Interviewer: The site on this DUF397 domain-containing protein from Streptomyces mixes greasy side chains with acidic ones and exposed backbone. How does a minibinder satisfy all of them?

Target: MAHERFHQGDGSARYEGPATVVFPDGREAAVIASLMLRLDPSTVPDFSYDRHSTWGGSLTLAGDDEVDLFDAAPGILRLPDGRVGSFMATSGPREAGCSGLGPAPFGQAWDH

Starting binder: SYLYAVILPMEGGVKGFYVNNAKDAREIFEKYKDELSVRGLKQLIGLLEWFKEDASPEEKKRLSELIKEVKKRLEELQ

Predicted starting complex, target first:
């Protein structure tokens, strides 16, 4: 079950739920994503690896596929509703850190 | 305008970097080209192609030149 929540206090957003990783060779793998969008990077601790990315988190393979998530560097993350974002996997094989490249595929404000 | 945090595979492990532009990527490649693994070189090429898609004409030229050099090194290992 997919959950996308916007946190009004700090302007961040989260996505927790299924997603698809598209590898550079076009193969796809199902994952469970736990992601955060940081809308105010000045509130991130100076020592955080993620302080220079607007979004990121973790990805875990949902099945028994023999793929290495670290090969999604770069990869495309696709959400069930079709929104996509680019990212660099930072580890693997079955659980990976996710370091966002460019806009997040979730939590975008449409208040205009 | 943002620094992207990336981790690239090396022959003996992984190493993290902050990369904004072609100059940053060139410095990483020149310093670590003998330590970057086949996987690390492929990932660096992929990242550079990502940067290139929306880069200025000047930056596209620098990225294209660097991509050619990284591909040459990758061919030497394969």

Designer: Initially, the binder's first strand lies against the target's Phe70, Met88, Thr90 and Leu101. From its second helix, Arg39 pairs with the target's Asp68 and Asp71, while Leu47 and Trp50 add packing. Every structure and outcome here is a model's prediction, not a measurement.

Interviewer: What does Gln43→Arg do in that helix?

Designer: The mutant is more likely to bind, by the model, and becomes the best design so far. Gln43 hydrogen-bonds to the target's Phe70 backbone and touches Ala73. Arginine keeps both, adds packing on Phe70 and reaches the Ala89 backbone, probably because it is longer and carries more donors. Nearby packing shifts, and the binder's Leu3 gains a backbone hydrogen bond to the target's Arg51.

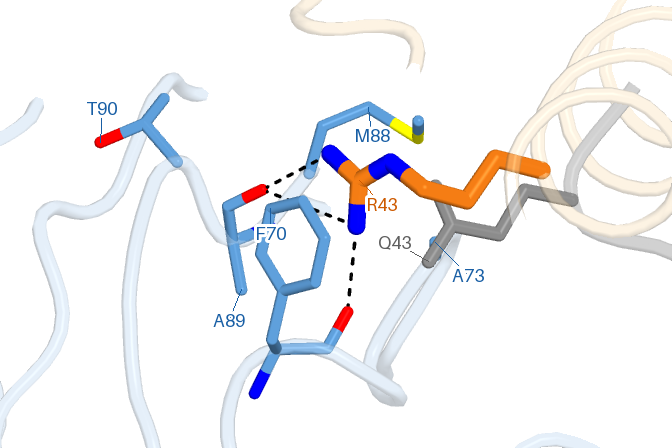
Gln43→Arg near the target's Phe70, Ala73 and Ala89, with the old side chain gray, the new one orange and target residues blue. These views use one predicted model apiece and draw its polar contacts as dashes; a bond that most other predictions lack is treated as absent in the text.

Interviewer: What about Leu3→Ile with Arg39→Met?

Designer: That pair is computed to be strongly unfavorable. Ile3, in a binder loop, loses the bond to Arg51. Uncharged Met39 gives up the salt bridges to Asp68 and Asp71 and only grazes the latter. I suspect the missing charge, though both substitutions could contribute.

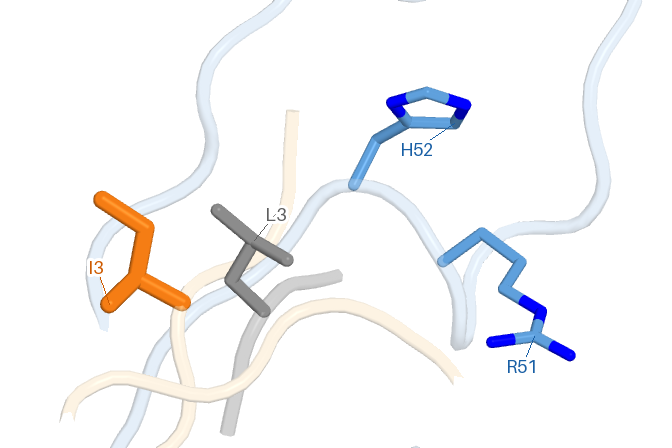
Leu3→Ile beside the target's Arg51 and His52.

Interviewer: And Arg43→Gln with Leu77→Lys?

Designer: By the model, binding is less likely. Glutamine loses the target's Ala89 backbone, and the surrounding contacts largely return to their starting pattern. Position 77, in the binder's third helix, has no lasting target contact either way, so the reversal at 43 is the likelier cause.

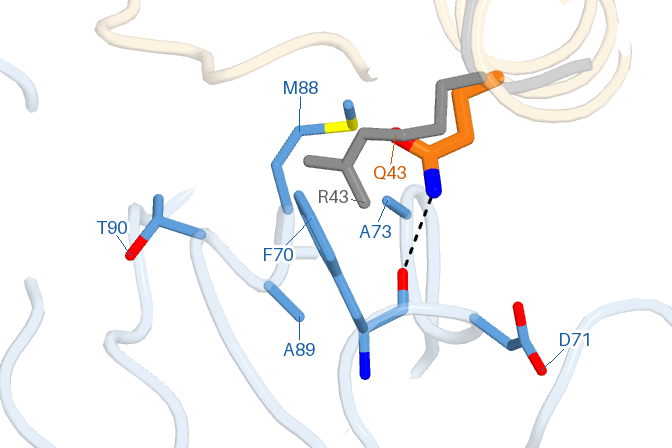
Arg43→Gln near the target's Phe70, Ala73 and Ala89.

Interviewer: Suppose we combine Tyr2→Trp and Ile7→Trp.

Designer: The mutant is far less likely to bind, by the model, which cannot place it reliably. The binder's Tyr2 had rested on the target's Arg51, His52 and Thr54, and Ile7 on Phe70 and Thr90. Either larger ring might crowd its neighbors.

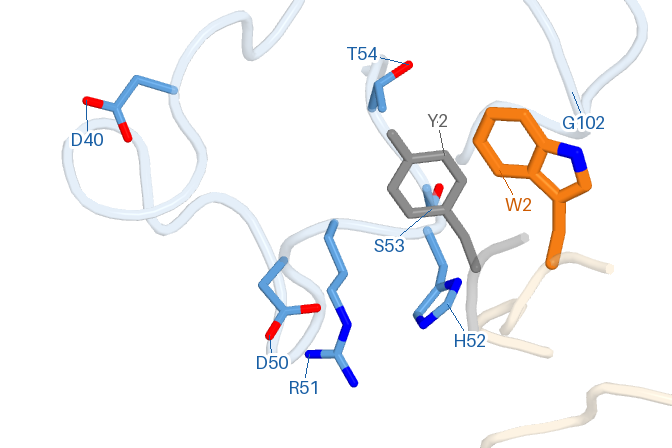
Tyr2→Trp near the target's Arg51, His52 and Thr54.

Interviewer: How about Tyr2→Arg with Gly46→Ala?

Designer: These are computed to be very unfavorable, leaving the binder's position uncertain. Arginine replaces an aromatic ring with a positive charge beside the target's Arg51. Gly46, in the second helix, skims the target's Ala73 and Pro74, where even a methyl group might be cramped.

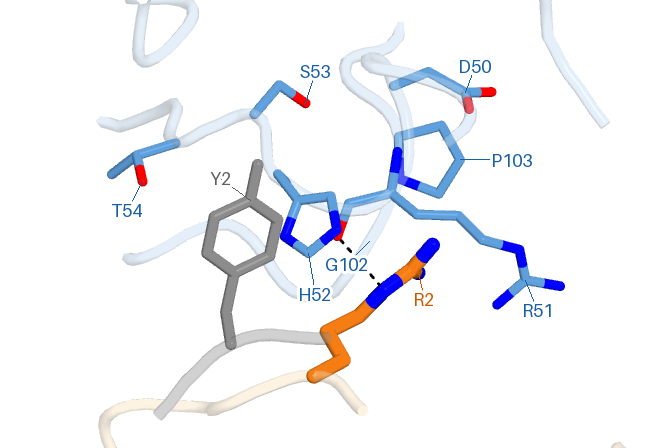
Tyr2→Arg near the target's Arg51, His52 and Thr54.

Interviewer: What happens with Arg39→Lys alone?

Designer: It makes the design less likely to bind, by the model. Lysine still touches the target's Phe70 and pairs with Asp71, but loses Asp68, and the Leu3 backbone bond also goes. Arginine's broad, forked tip presumably spans both acids better than a compact amine does.

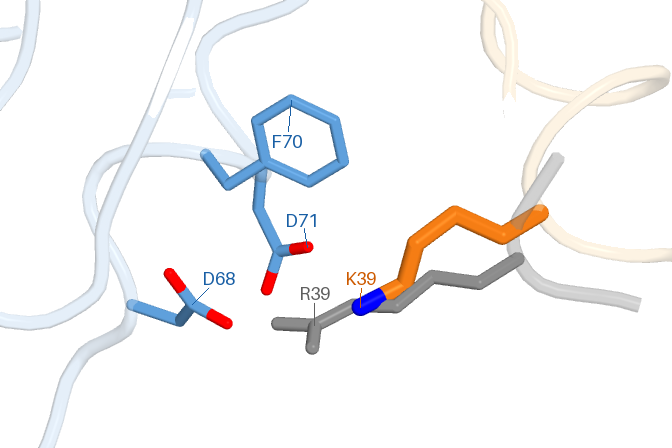
Arg39→Lys beside the target's Asp68, Phe70 and Asp71.

Interviewer: Take Arg43→Ile together with Trp50→Leu.

Designer: The computed effect is strongly unfavorable, with no dependable arrangement of the complex. Isoleucine's side chain cannot donate hydrogen bonds to the target's backbone. Leucine lacks the ring with which Trp50 bonded to the target's Ser86 and covered Leu101 and Gly102. Either loss could matter.

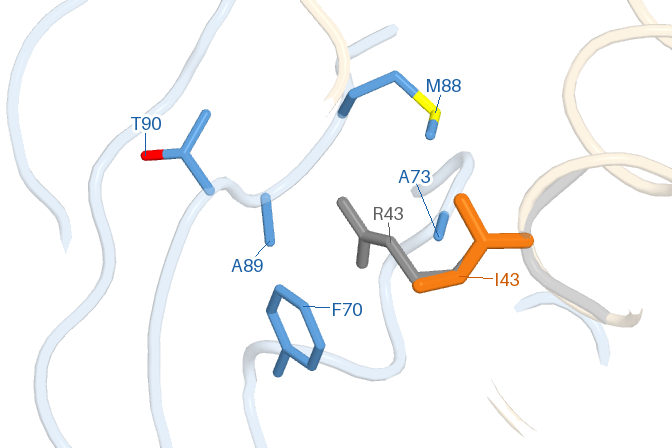
Arg43→Ile, laid onto the earlier design's pose, near the target's Phe70, Ala73 and Ala89.

Interviewer: And Leu3→Tyr with Tyr18→Leu?

Designer: The pair is computed to be about neutral, so the best design so far stays. Position 3 loses its bond to the target's Arg51, and position 18, on the second strand, leaves His52. Those contacts seem dispensable, which strengthens my suspicion of Met39 earlier.

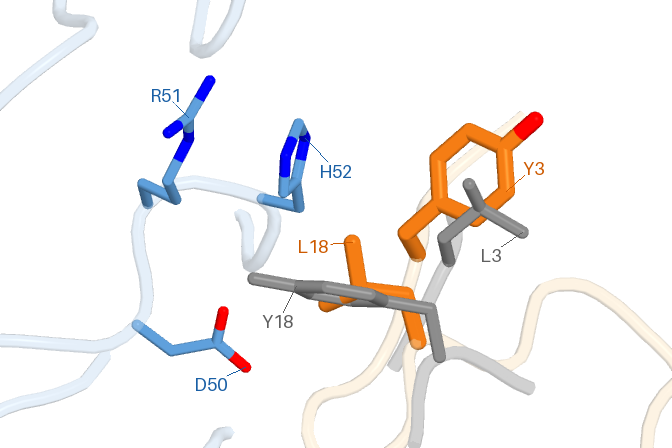
Leu3→Tyr and Tyr18→Leu near the target's Asp50, Arg51 and His52.

Interviewer: What of Tyr2→Asn with Arg43→Lys?

Designer: Binding becomes much less likely, by the model, and no trustworthy pose emerges. Asparagine offers little surface to the target's Arg51 and His52. Lysine keeps the charge at 43 but may not span the Phe70 and Ala89 backbones. Their effects cannot be separated.

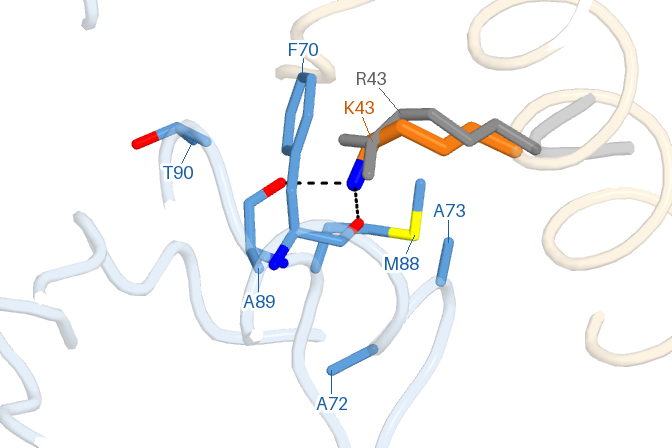
Arg43→Lys near the target's Phe70, Ala73 and Ala89.

Interviewer: How does Ile7→Phe fare by itself?

Designer: It is computed to be highly unfavorable. This strand position keeps the target's Thr90 but loses Phe70, and the binder's contacts from Leu3 and Tyr18 disappear. A rigid aromatic ring probably fits this space poorly and shifts the strand.

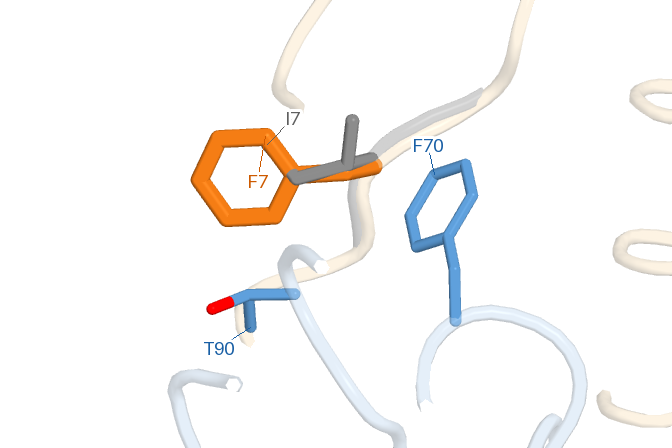
Ile7→Phe beside the target's Phe70 and Thr90.

Interviewer: And Lys42→Leu, in the second helix?

Designer: This mutant is less likely to bind, by the model. Both side chains merely brush the target's Ala73, so the contacts do not explain the result.

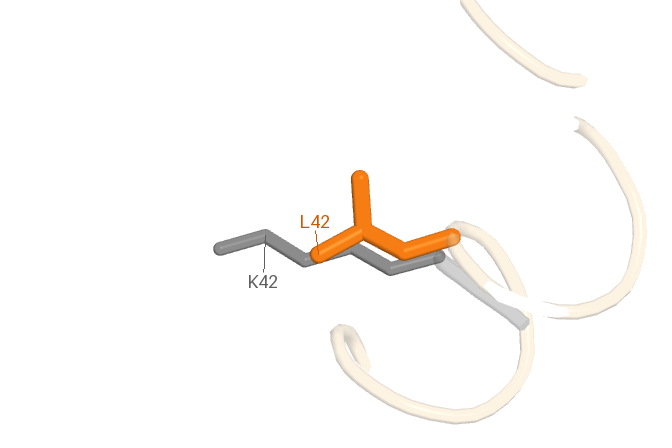
Lys42→Leu, with no target residue close enough to draw.

Interviewer: What about Lys42→Arg plus Gly46→Leu?

Designer: Together they are computed to be strongly unfavorable, and the pose becomes unreliable. Arginine preserves the charge, whereas leucine adds bulk facing the target's Ala73 and Pro74. Crowding would also fit the Ala46 mutant, but neither substitution at 46 appears alone.

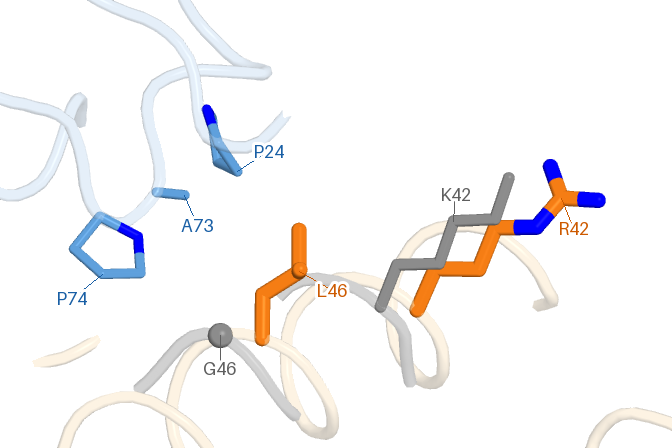
Gly46→Leu and Lys42→Arg near the target's Pro24, Ala73 and Pro74.

Interviewer: What does Arg43→Ser do?

Designer: By the model, it leaves the design far less likely to bind, with no convincing placement. Serine can hydrogen-bond but is probably too short to reach the target's Phe70 and Ala89 backbones or pack on Ala73. This substitution stands alone, so position 43 accounts for the change.

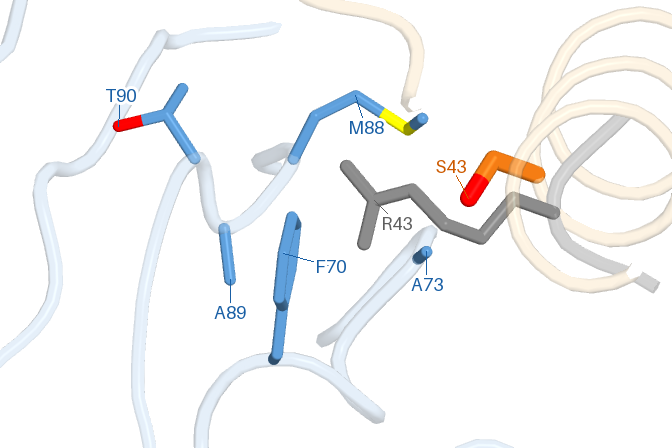
Arg43→Ser near the target's Phe70, Ala73 and Ala89.

Interviewer: Consider Ile7→Pro with Asn21→Phe.

Designer: That mutant is far more likely to bind, by the model, and is now the best design so far. Proline keeps the target's Phe70 and Thr90. The binder's Val6 and Arg43 pick up Met88, and Val14 regains Phe70 as Arg39 leaves it. Position 21, in the first helix, makes no sustained target contact before or after. Compact proline may seat the strand better, or phenylalanine may steady the fold, so neither gets sole credit.

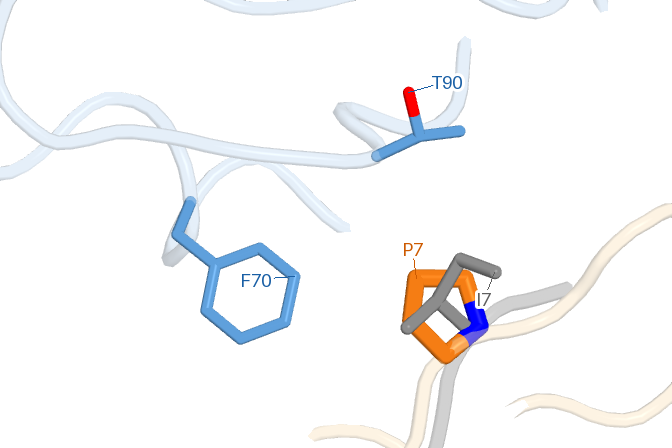
Ile7→Pro beside the target's Phe70 and Thr90.

Interviewer: On that design, what about Arg39→Asn and Phe51→Trp?

Designer: The combination is computed to be very unfavorable, with no reliable docking. Short, neutral asparagine cannot form salt bridges with the target's Asp68 and Asp71. The binder's Phe51 had no regular target contact, though enlarging it might disturb the second helix.

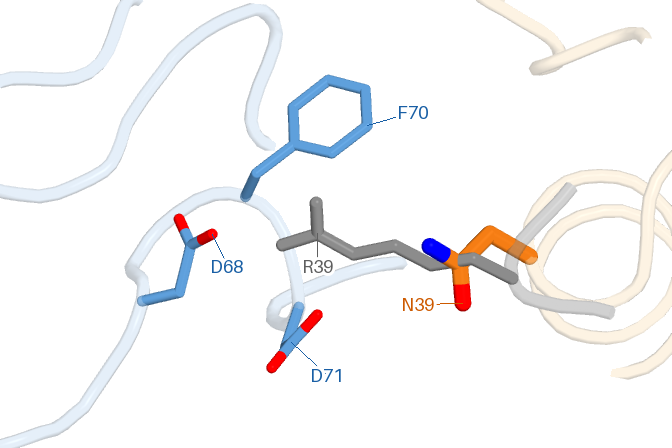
Arg39→Asn near the target's Asp68, Phe70 and Asp71.

Interviewer: And Pro9→Tyr with Tyr18→His?

Designer: The design is much less likely to bind, by the model. Position 9, on the first strand, still lies against the target's Phe70, and position 18 now lacks stable contact with either side chain. The contacts leave this unexplained, although proline's rigidity may matter.

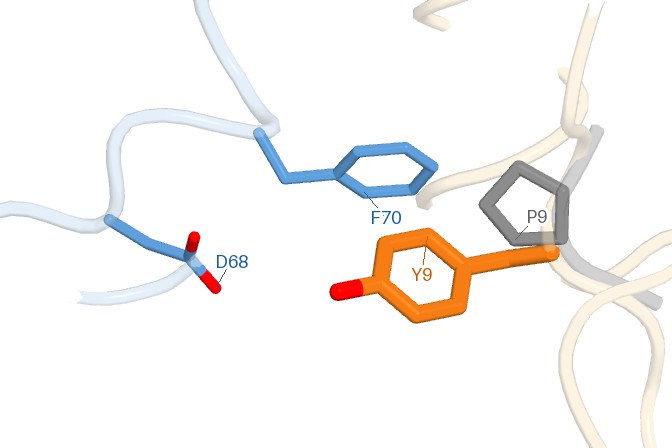
Pro9→Tyr near the target's Asp68 and Phe70.

Interviewer: How about Arg43→Trp with Leu47→Ile?

Designer: They are computed to be strongly unfavorable, and the model settles on no clear pose. Tryptophan is unlikely to reproduce arginine's backbone bonds. Isoleucine, branched close to the helix, may disrupt the fit Leu47 had against the target's Ala73, Pro74 and Met88.

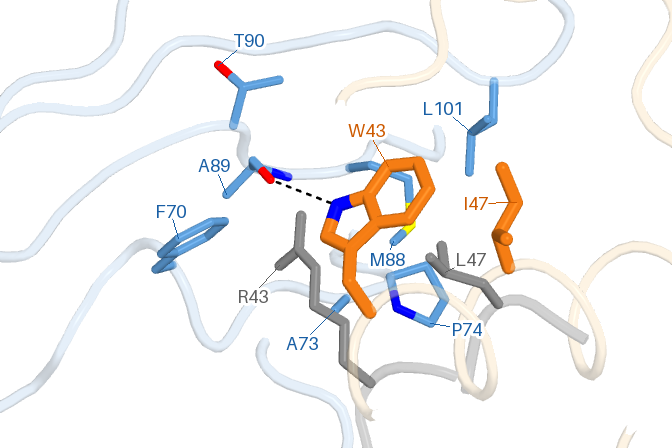
Arg43→Trp and Leu47→Ile near the target's Phe70, Ala73, Pro74, Met88 and Ala89.

Interviewer: Which design comes out best overall?

Designer: The one carrying Gln43→Arg, Ile7→Pro and Asn21→Phe. By the model, it is far more likely to bind than the starting design, and its interface is confidently predicted.

Final binder: SYLYAVPLPMEGGVKGFYVNFAKDAREIFEKYKDELSVRGLKRLIGLLEWFKEDASPEEKKRLSELIKEVKKRLEELQ

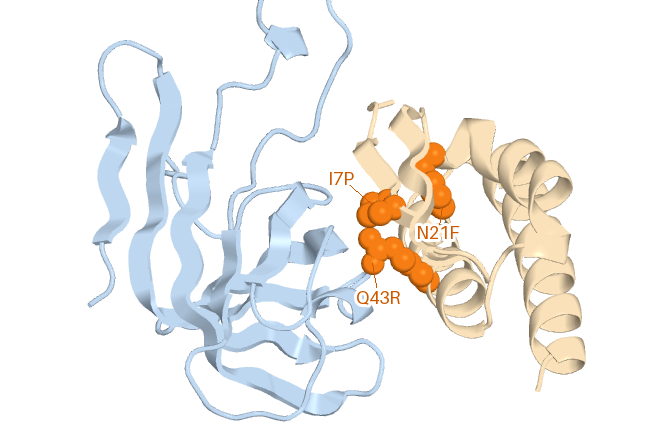
The final complex, with the target pale blue, the binder pale orange and side chains that differ from the start as orange spheres.

Interviewer: So what does this target want from a binder?

Designer: The predictions favor arginine at binder position 43, reaching the target's Phe70 and Ala89 backbones, and at 39, spanning Asp68 and Asp71. They favor compact nonpolar residues around the target's Phe70, namely Pro7, Pro9 and Val14, with Pro7 supported only alongside Phe21. The binder's Tyr4, Val6, Leu47 and Trp50 cover the patch formed by Pro74, Met88 and Leu101, while Tyr2 rests on Arg51 and His52.

They disfavor shortening either arginine, an aromatic ring at 7 and leucine at 42. On weaker evidence from paired substitutions, they also argue against replacing Tyr2, Pro9, Leu47 or Trp50, or adding bulk at Gly46.